Interviewer: The target is a divergent AAA domain-containing protein from Lachnospiraceae, possibly just one domain of it: MDQEKLRITLQIGETIAVEFKRCSNRIENDVYQSVCSFLNRFGGDIYLGVEDDGTVCGVPENAAGDMVKNFIKIISNPNMFTPTIYLSPEIIKYEEKTIIHIHIPISAEVHSFKKEVYDRVDDADVKVTATAQLAMMYIRK

The starting design is a 92-residue minibinder: QIVIRDIEIPDEDDEKVPAKVIQDKNSPDYLLEDEGARFIIELTYKGEIYTFNSKIGKDGSAFGLPDKKKFSPEEKKIINLIMIVIQLINNQ

The two are predicted to dock like this:
């Protein structure tokens, strides 16, 4: 990861293609919702250990490996993430802090997390509840 | 040779935004990868034309915007549209 690219990304802030999540030592449901919304729209990048305002707080260095392993386990579990996908998060250093970077491609399919479909609108994840909106998401693919 | 691609992207209301992507096909591949992409993106959004050089992440200048810590909500909407174009270009 180019440090200058990351610096600029942190300065711009969250966008339709960039999500920041403050994490402790585990990855919460809101991260998987963002993975889902990115897959369903234009893809993007998620940075764990970063506050909403772009401040890098880091994740615990000794927990990062297990966090990545658990992330891969969840997105590979068809009872949690449907359809499943393989993503390989990257553990990176930025100014003495540990960040987990997740690159998410555009998917040819419509994904759900815990049986709920999420779309990406601006910098927000939006749960899709209307049948017409869901049908539009499938046509969009 | 210069290649021009006309695409349409959605805004937050799913309204179509015309985008023109201008690329010099004679650019060396390493310039696209190592020194940042050299695309000119021209957006027509709500009757205004926005022109942007797509050097995101390479030279410290992105979207033709000044180096600043805050962007207005309107600037963020333009940034989102540019990010969509970049995602479509990079995702092939």
């Amino acid at each position: 990861m180019d440090q200058e690219k990351l610096r600029i990304t942190l300065q711009i802030g969250e966008t339709i293609a960039v999500e920041f999540k403050r994490c402790s030592n585990r990855i919460e449901n809101d991260v998987y919702q963002s993975v889902c919304s990115f897959l369903n729209r234009f893809g993007g990048d998620i940075y764990l250990g970063v506050e909403d305002d772009g401040t890098v707080c880091g994740v615990p260095e000794n927990a990062a490996g297990d966090m990545v392993k658990n992330f891969i386990k969840i997105i590979s579990n068809p009872n949690m993430f449907t359809p499943t996908i393989y993503l390989s998060p990257e553990i990176i250093k930025y100014e003495e802090k540990t960040i987990i970077h997740i690159h998410i491609p555009i998917s040819a399919e419509v994904h759900s997390f815990k049986k709920e479909v999420y779309d990406r609108v601006d910098d927000a994840d939006v749960k899709v509840t209307a049948t017409a909106q869901l049908a539009m998401m499938y046509i969009r693919k | 040779q210069i290649v021009i691609r006309d695409i349409e992207i959605p805004d937050e209301d799913d309204e179509k935004v015309p985008a023109k992507v201008i690329q010099d096909k004679n650019s060396p591949d390493y310039l696209l990868e190592d020194e940042g992409a050299r695309f000119i993106i021209e957006l027509t959004y709500k009757g205004e034309i926005y022109t942007f050089n797509s050097k995101i992440g390479k030279d410290g200048s992105a979207f033709g915007l000044p180096d600043k810590k805050k962007f207005s909500p309107e600037e963020k909407k333009i940034i989102n549209l540019i990010m969509i174009v970049i995602q479509l270009i990079n995702n092939q």

Designer: Every structure and outcome here is computed, and none has been confirmed by experiment.

Interviewer: Would a variant with K58D and N80T be a stronger or a weaker candidate for binding the target?

Designer: Far weaker, the prediction says, so the starting design remains the current lead. Binder N80, in the first helix, rests against target T15 and I16 and hydrogen-bonds to the I16 backbone, while K58, in a loop, only grazes target E4. The variant has no reliable placement on the target. Threonine may be too short to keep that hydrogen bond, but the charge reversal at 58 could also contribute.

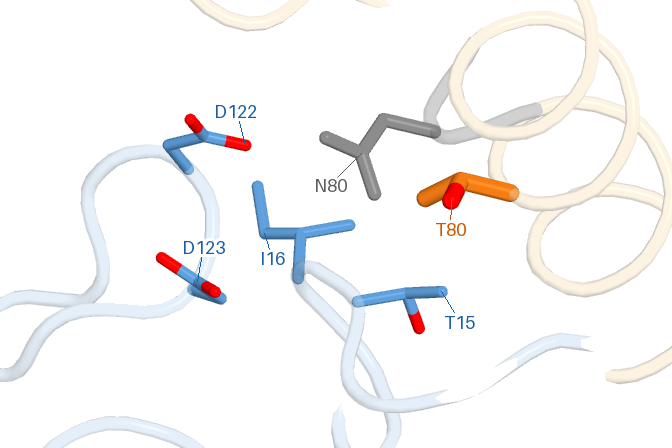
N80T near target T15, I16, D122 and D123, with the old side chain in gray, the new one in orange and target residues in blue. Each close-up shows one of several predicted models, with close polar atoms joined by dashes; the discussion ignores those that don't recur across predictions.

Interviewer: Following I84Y, how does the binder compare with the current lead?

Designer: It is predicted to bind much worse. Binder I84, one helical turn past N80, lies against target I16 and F42, a hydrophobic pairing that suits isoleucine. With tyrosine there, no dependable complex emerges. I infer that the spot is particular about shape and accommodates a long aromatic ring poorly.

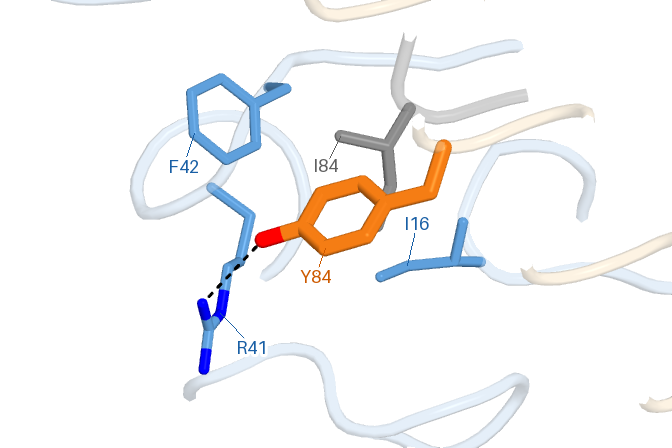
I84Y with target I16, R41 and F42.

Interviewer: If we swap in E12K, does the binder hold onto the target any differently?

Designer: Yes, its modelled hold drops sharply. Binder E12 sits in a loop and only brushes target D122, yet the lysine variant has no clear bound position. So faint a contact doesn't explain the loss, especially as lysine would ordinarily suit a neighbouring aspartate.

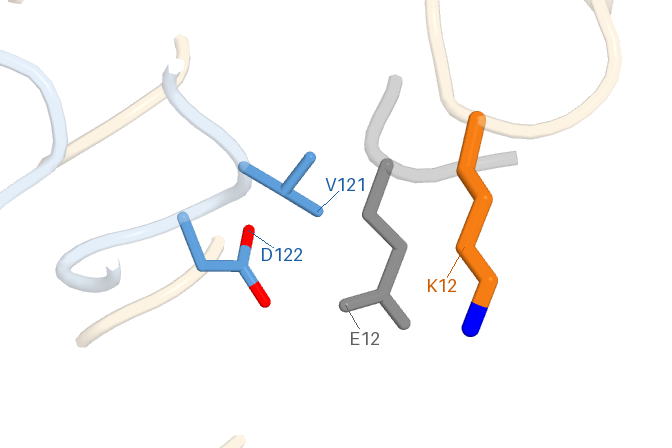
E12K near target V121 and D122, with the variant laid onto the earlier design's pose.

Interviewer: Suppose I say that I84L would impair recognition of the target. True?

Designer: True, and severely, according to the prediction. Leucine has the same size and greasy character as isoleucine, but branches one carbon farther from the backbone. The original fit against target I16 and F42 gives way to an uncertain placement of the whole binder, which suggests that hydrophobicity alone is not enough here.

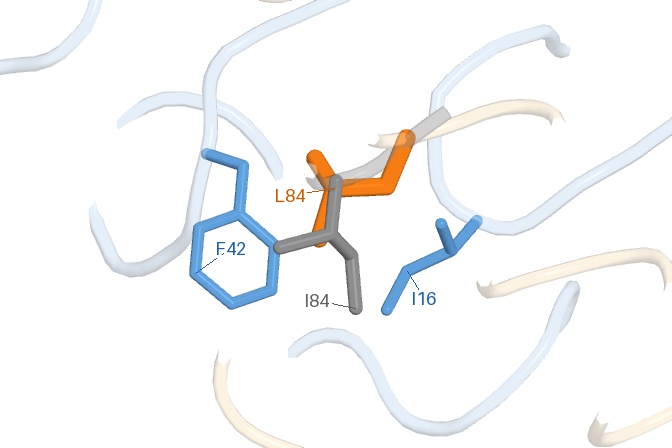
I84L beside target I16 and F42.

Interviewer: Is the P10D variant a stronger or a weaker candidate?

Designer: A much weaker one, computationally. Binder P10, in the first strand, sets its ring against target F42, and the aspartate variant yields no trustworthy arrangement. Proline offers an aromatic ring a nonpolar surface while stiffening its own backbone, and aspartate probably gives up both benefits.

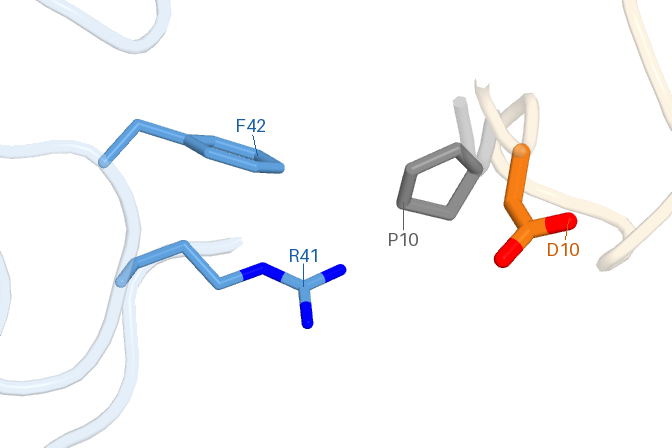
P10D with target R41 and F42.

Interviewer: With N80L and Q87M together, how does binding compare with the current lead?

Designer: It is expected to be far worse. Binder Q87, further along the same helix, leans on target A17 and F42 and hydrogen-bonds to the F42 backbone, much as N80 does with target I16. Both replacements are hydrophobic and lack the amide that makes those bonds. That may be why the binder finds no settled position, though I can't divide the blame.

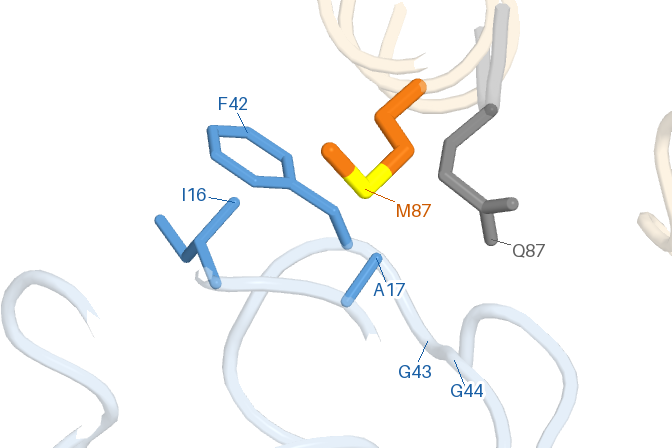
Q87M with target I16, A17, F42, G43 and G44.

Interviewer: Does Q87N alone change the binder's hold?

Designer: Yes, it loses hold in the prediction, though a bound pose survives. Asparagine keeps the amide and hydrogen-bonds to the backbone of target F42 and now G43 too. But it is one carbon shorter, and the packing against target A17 and F42 disappears. Glutamine's length seems to matter along with its polar tip.

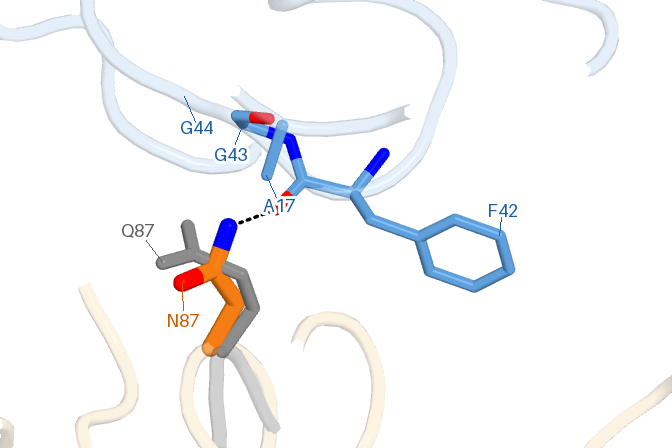
Q87N with target A17, F42, G43 and G44.

Interviewer: G60V with I84R would impair recognition. True or not?

Designer: True, the predicted impairment is large. Binder G60, in the fifth strand, makes only glancing contact with target R7. Arginine at 84 brings a long, charged chain to where isoleucine meets target I16 and F42, and no credible complex results. That fits the earlier sensitivity at 84, although valine could also strain a backbone that has glycine's freedom at 60.

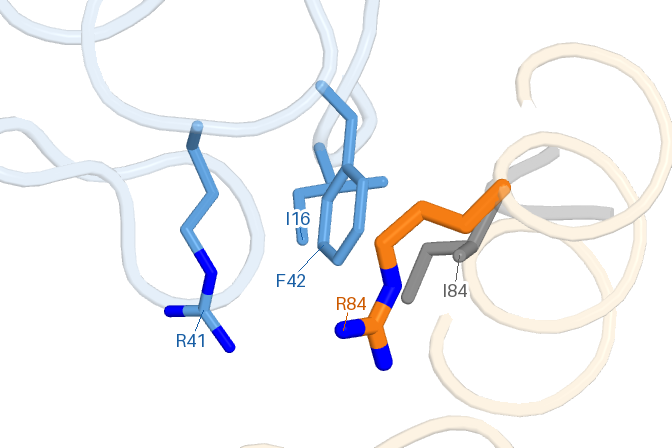
I84R near target I16, R41 and F42, with the variant laid onto the earlier design's pose.

Interviewer: Would F63Y with Q87N make a stronger or a weaker candidate?

Designer: Weaker, by the prediction. Binder F63, in the fifth strand, packs against target I12, whereas the tyrosine has no lasting contact. N87 bonds to the target F42 backbone but again lacks glutamine's packing. The binder shifts, its L65 meets target I12, and its D67 loses a hydrogen bond to target Q11. Since Q87N is a setback by itself, the cost of the tyrosine is unclear.

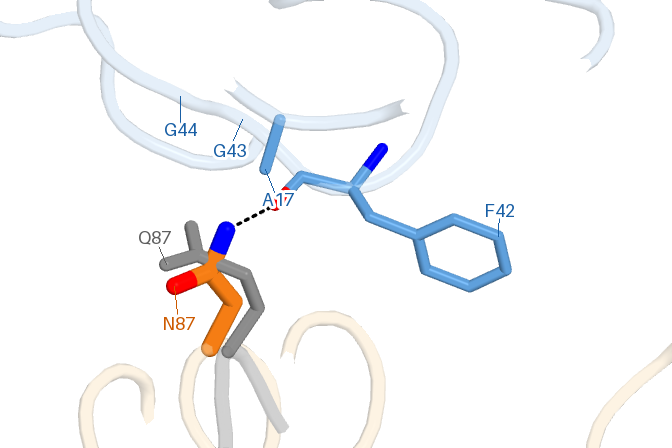
Q87N, from the variant that also carries F63Y, with target A17, F42, G43 and G44.

Interviewer: Following F71I and Q87L, how does the binder compare?

Designer: Its computed binding is much poorer, with no well-defined pose. Binder F71 reaches from a loop to target I12, and the smaller isoleucine may fall short. Leucine at 87 cannot reproduce glutamine's hydrogen bond to the target F42 backbone. Either change could be responsible.

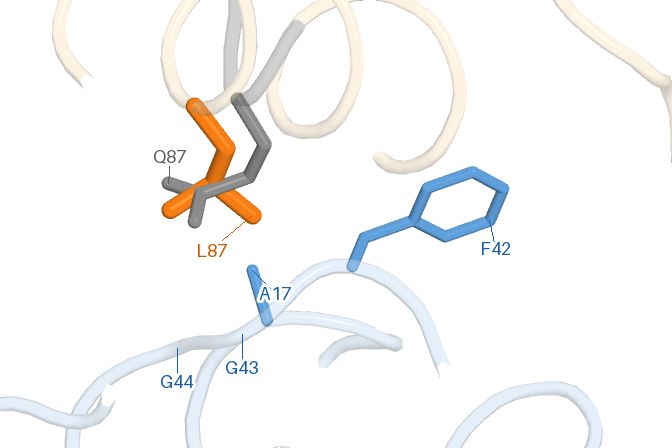
Q87L with target A17, F42, G43 and G44.

Interviewer: If we swap in P10A and E12Q, is the hold any different?

Designer: Yes, it is predicted to loosen. Alanine at 10 no longer keeps proline's contact with target F42, while glutamine at 12 skims target D122 just as glutamate does. Binder L65 picks up target I12, evidently without making up the difference. The lost proline contact is the more visible explanation and agrees with P10D, but this pair doesn't isolate it.

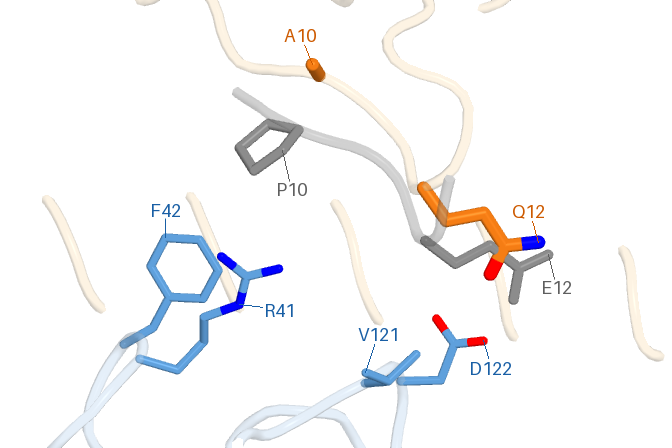
P10A and E12Q with target R41, F42, V121 and D122.

Interviewer: I84H with Q87R would impair recognition. Is that true?

Designer: True, predicted recognition falls steeply, and the binder's position becomes uncertain. Both original residues touch target F42, with I84 also on target I16 and Q87 on target A17. A polar ring and a bulky positive side chain plausibly fit this largely nonpolar patch badly, though their effects can't be separated.

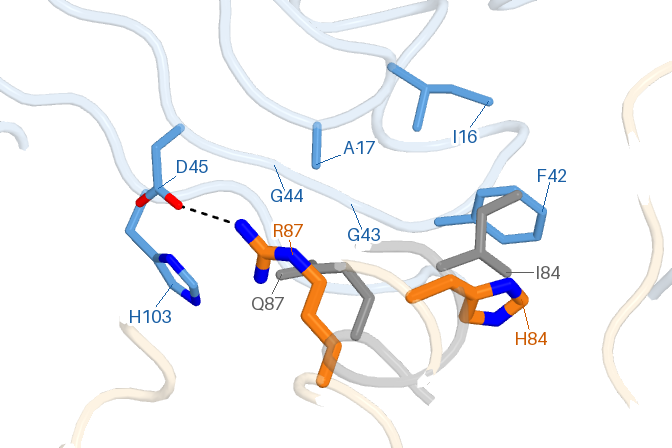
I84H and Q87R with target I16, A17, F42, G43, G44, D45 and H103.

Interviewer: Would K58R with Q87M be stronger or weaker?

Designer: Far weaker, it seems from the modelling, which offers no convincing complex. Arginine preserves the positive charge at 58, a position hardly in contact with target E4. Methionine roughly preserves glutamine's reach but drops its hydrogen bond to the target F42 backbone. I suspect the methionine more, although it never appears alone.

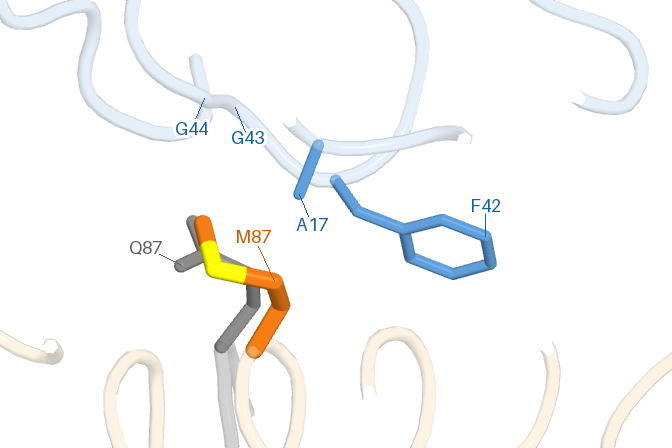
Q87M, from the variant that also carries K58R, with target A17, F42, G43 and G44.

Interviewer: Following S54V and K76R, how does the binder compare with the current lead?

Designer: It is predicted to bind better, and becomes the current lead with both substitutions carried forward. Binder K76, in the first helix, hydrogen-bonds to the backbone of target E14. Arginine bonds to the backbone of both target I12 and E14, as its broad tip with several hydrogen-bond donors allows. Binder S61 also gains contact with target K5, and F63 with target D2 and K5.

Neither serine nor valine at 54, in the fourth strand, keeps a contact with the target. Valine generally favors strands, so it might help indirectly, and arginine can't be given sole credit.

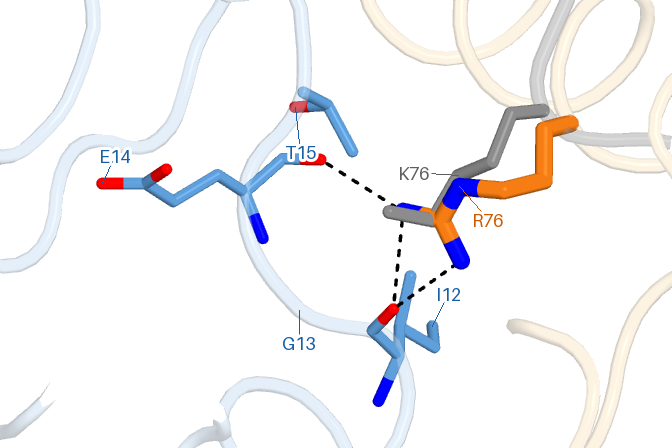
K76R with target I12, G13, E14 and T15.

Interviewer: If we put E12K into this new lead, does it hold on any differently?

Designer: Yes, the predicted hold is far weaker, so the substitution is left out. The glutamate still only grazes target D122, and the lysine variant again can't be placed reliably. The contacts offer no explanation.

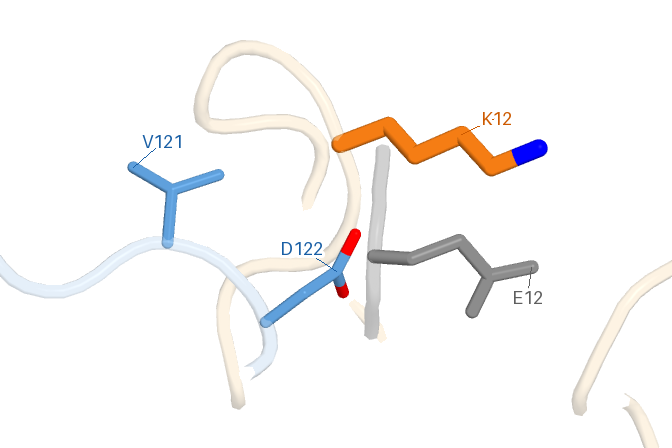
E12K near target V121 and D122.

Interviewer: G64M would impair recognition of the target. True?

Designer: Not true; recognition is predicted to improve, and G64M joins the current lead. Glycine at 64, in the fifth strand, has no side chain and no steady contact. Methionine packs against target I12, and its flexible, nonpolar chain probably suits that hydrophobic spot on the target's helix.

Nearby contacts rearrange too. Binder K55 gains a salt bridge to target E4, F63 also meets E4, and the K58 backbone hydrogen-bonds to target D2. Meanwhile, binder S61 stops packing on target K5, F63 leaves D2, and L65 leaves I12. The gain belongs to this one substitution, but may arise partly through those adjustments.

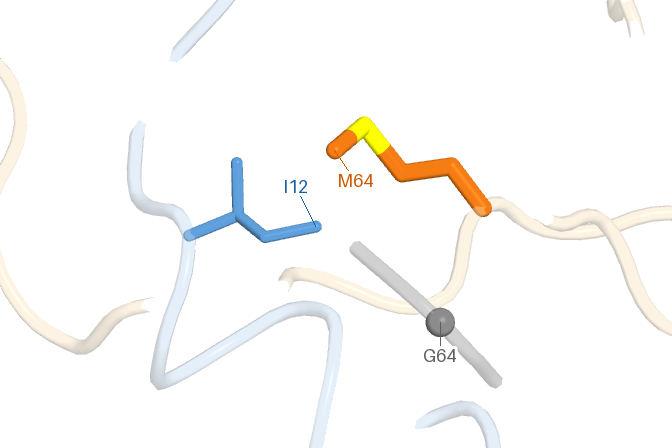
G64M beside target I12, with the old binder laid onto the new pose.

Interviewer: With G64M in place, would E12K make a stronger or a weaker candidate?

Designer: Neither; it is predicted to be about equivalent, so the current lead keeps E12. Lysine brushes target D122 as lightly as glutamate does. Perhaps the improved interface now tolerates a change that unsettles the earlier designs. A substitution's effect can evidently depend on the rest of the binder.

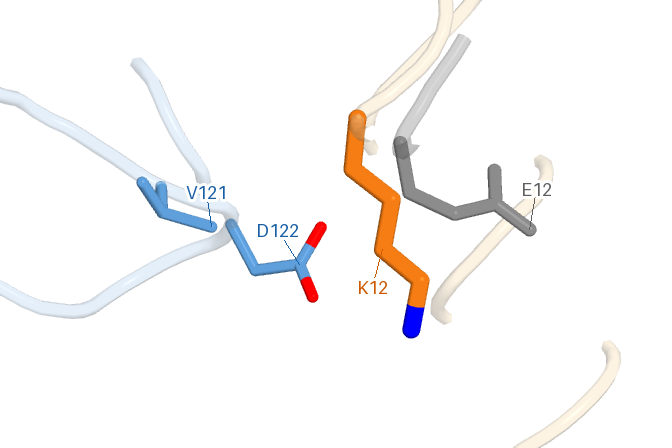
E12K in the design carrying G64M, near target V121 and D122.

Interviewer: Which design comes out best overall?

Designer: The one carrying S54V, G64M and K76R, which has a confidently modelled interface and is predicted to bind far better than the start: QIVIRDIEIPDEDDEKVPAKVIQDKNSPDYLLEDEGARFIIELTYKGEIYTFNVKIGKDGSAFMLPDKKKFSPEERKIINLIMIVIQLINNQ

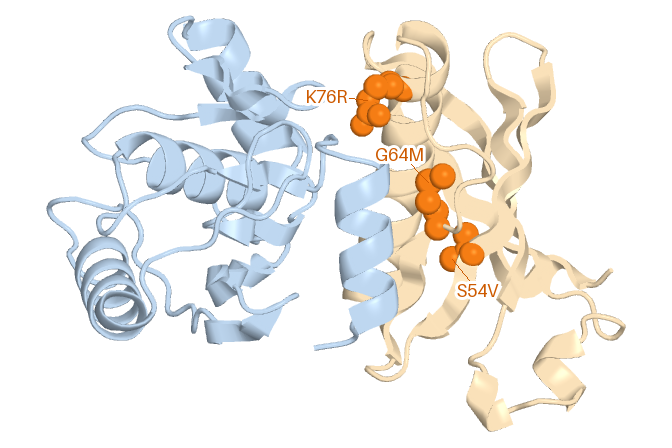
The whole final complex, with the target in pale blue, the binder in pale orange and side chains that differ from the start as orange spheres.

Interviewer: What does this target want from a binder?

Designer: The predictions favor close-fitting packing combined with hydrogen bonds to the target's loop backbone. Around target I16, A17 and F42, that means isoleucine at binder position 84, glutamine at 87 and proline at 10. Asparagine at 80 and arginine at 76 supply further backbone bonds, though neither is tested alone. Binder M83 on target T15 and A17, N91 on target I106, and the salt bridge from binder D14 to target R41 support this region but go unvaried.

Along the target's helix from E4 to I12, the predictions favor nonpolar cover, with binder M64 on I12, F63 on E4, K5 and I8, and P66 on I8 and I12. Binder K55 adds a complementary charge at target E4.

They argue against reshaping position 84, even to leucine, and against shortening Q87, removing its amide or giving up P10. Lysine at 12 brings no predicted benefit, and is tolerated only in the design that already has M64.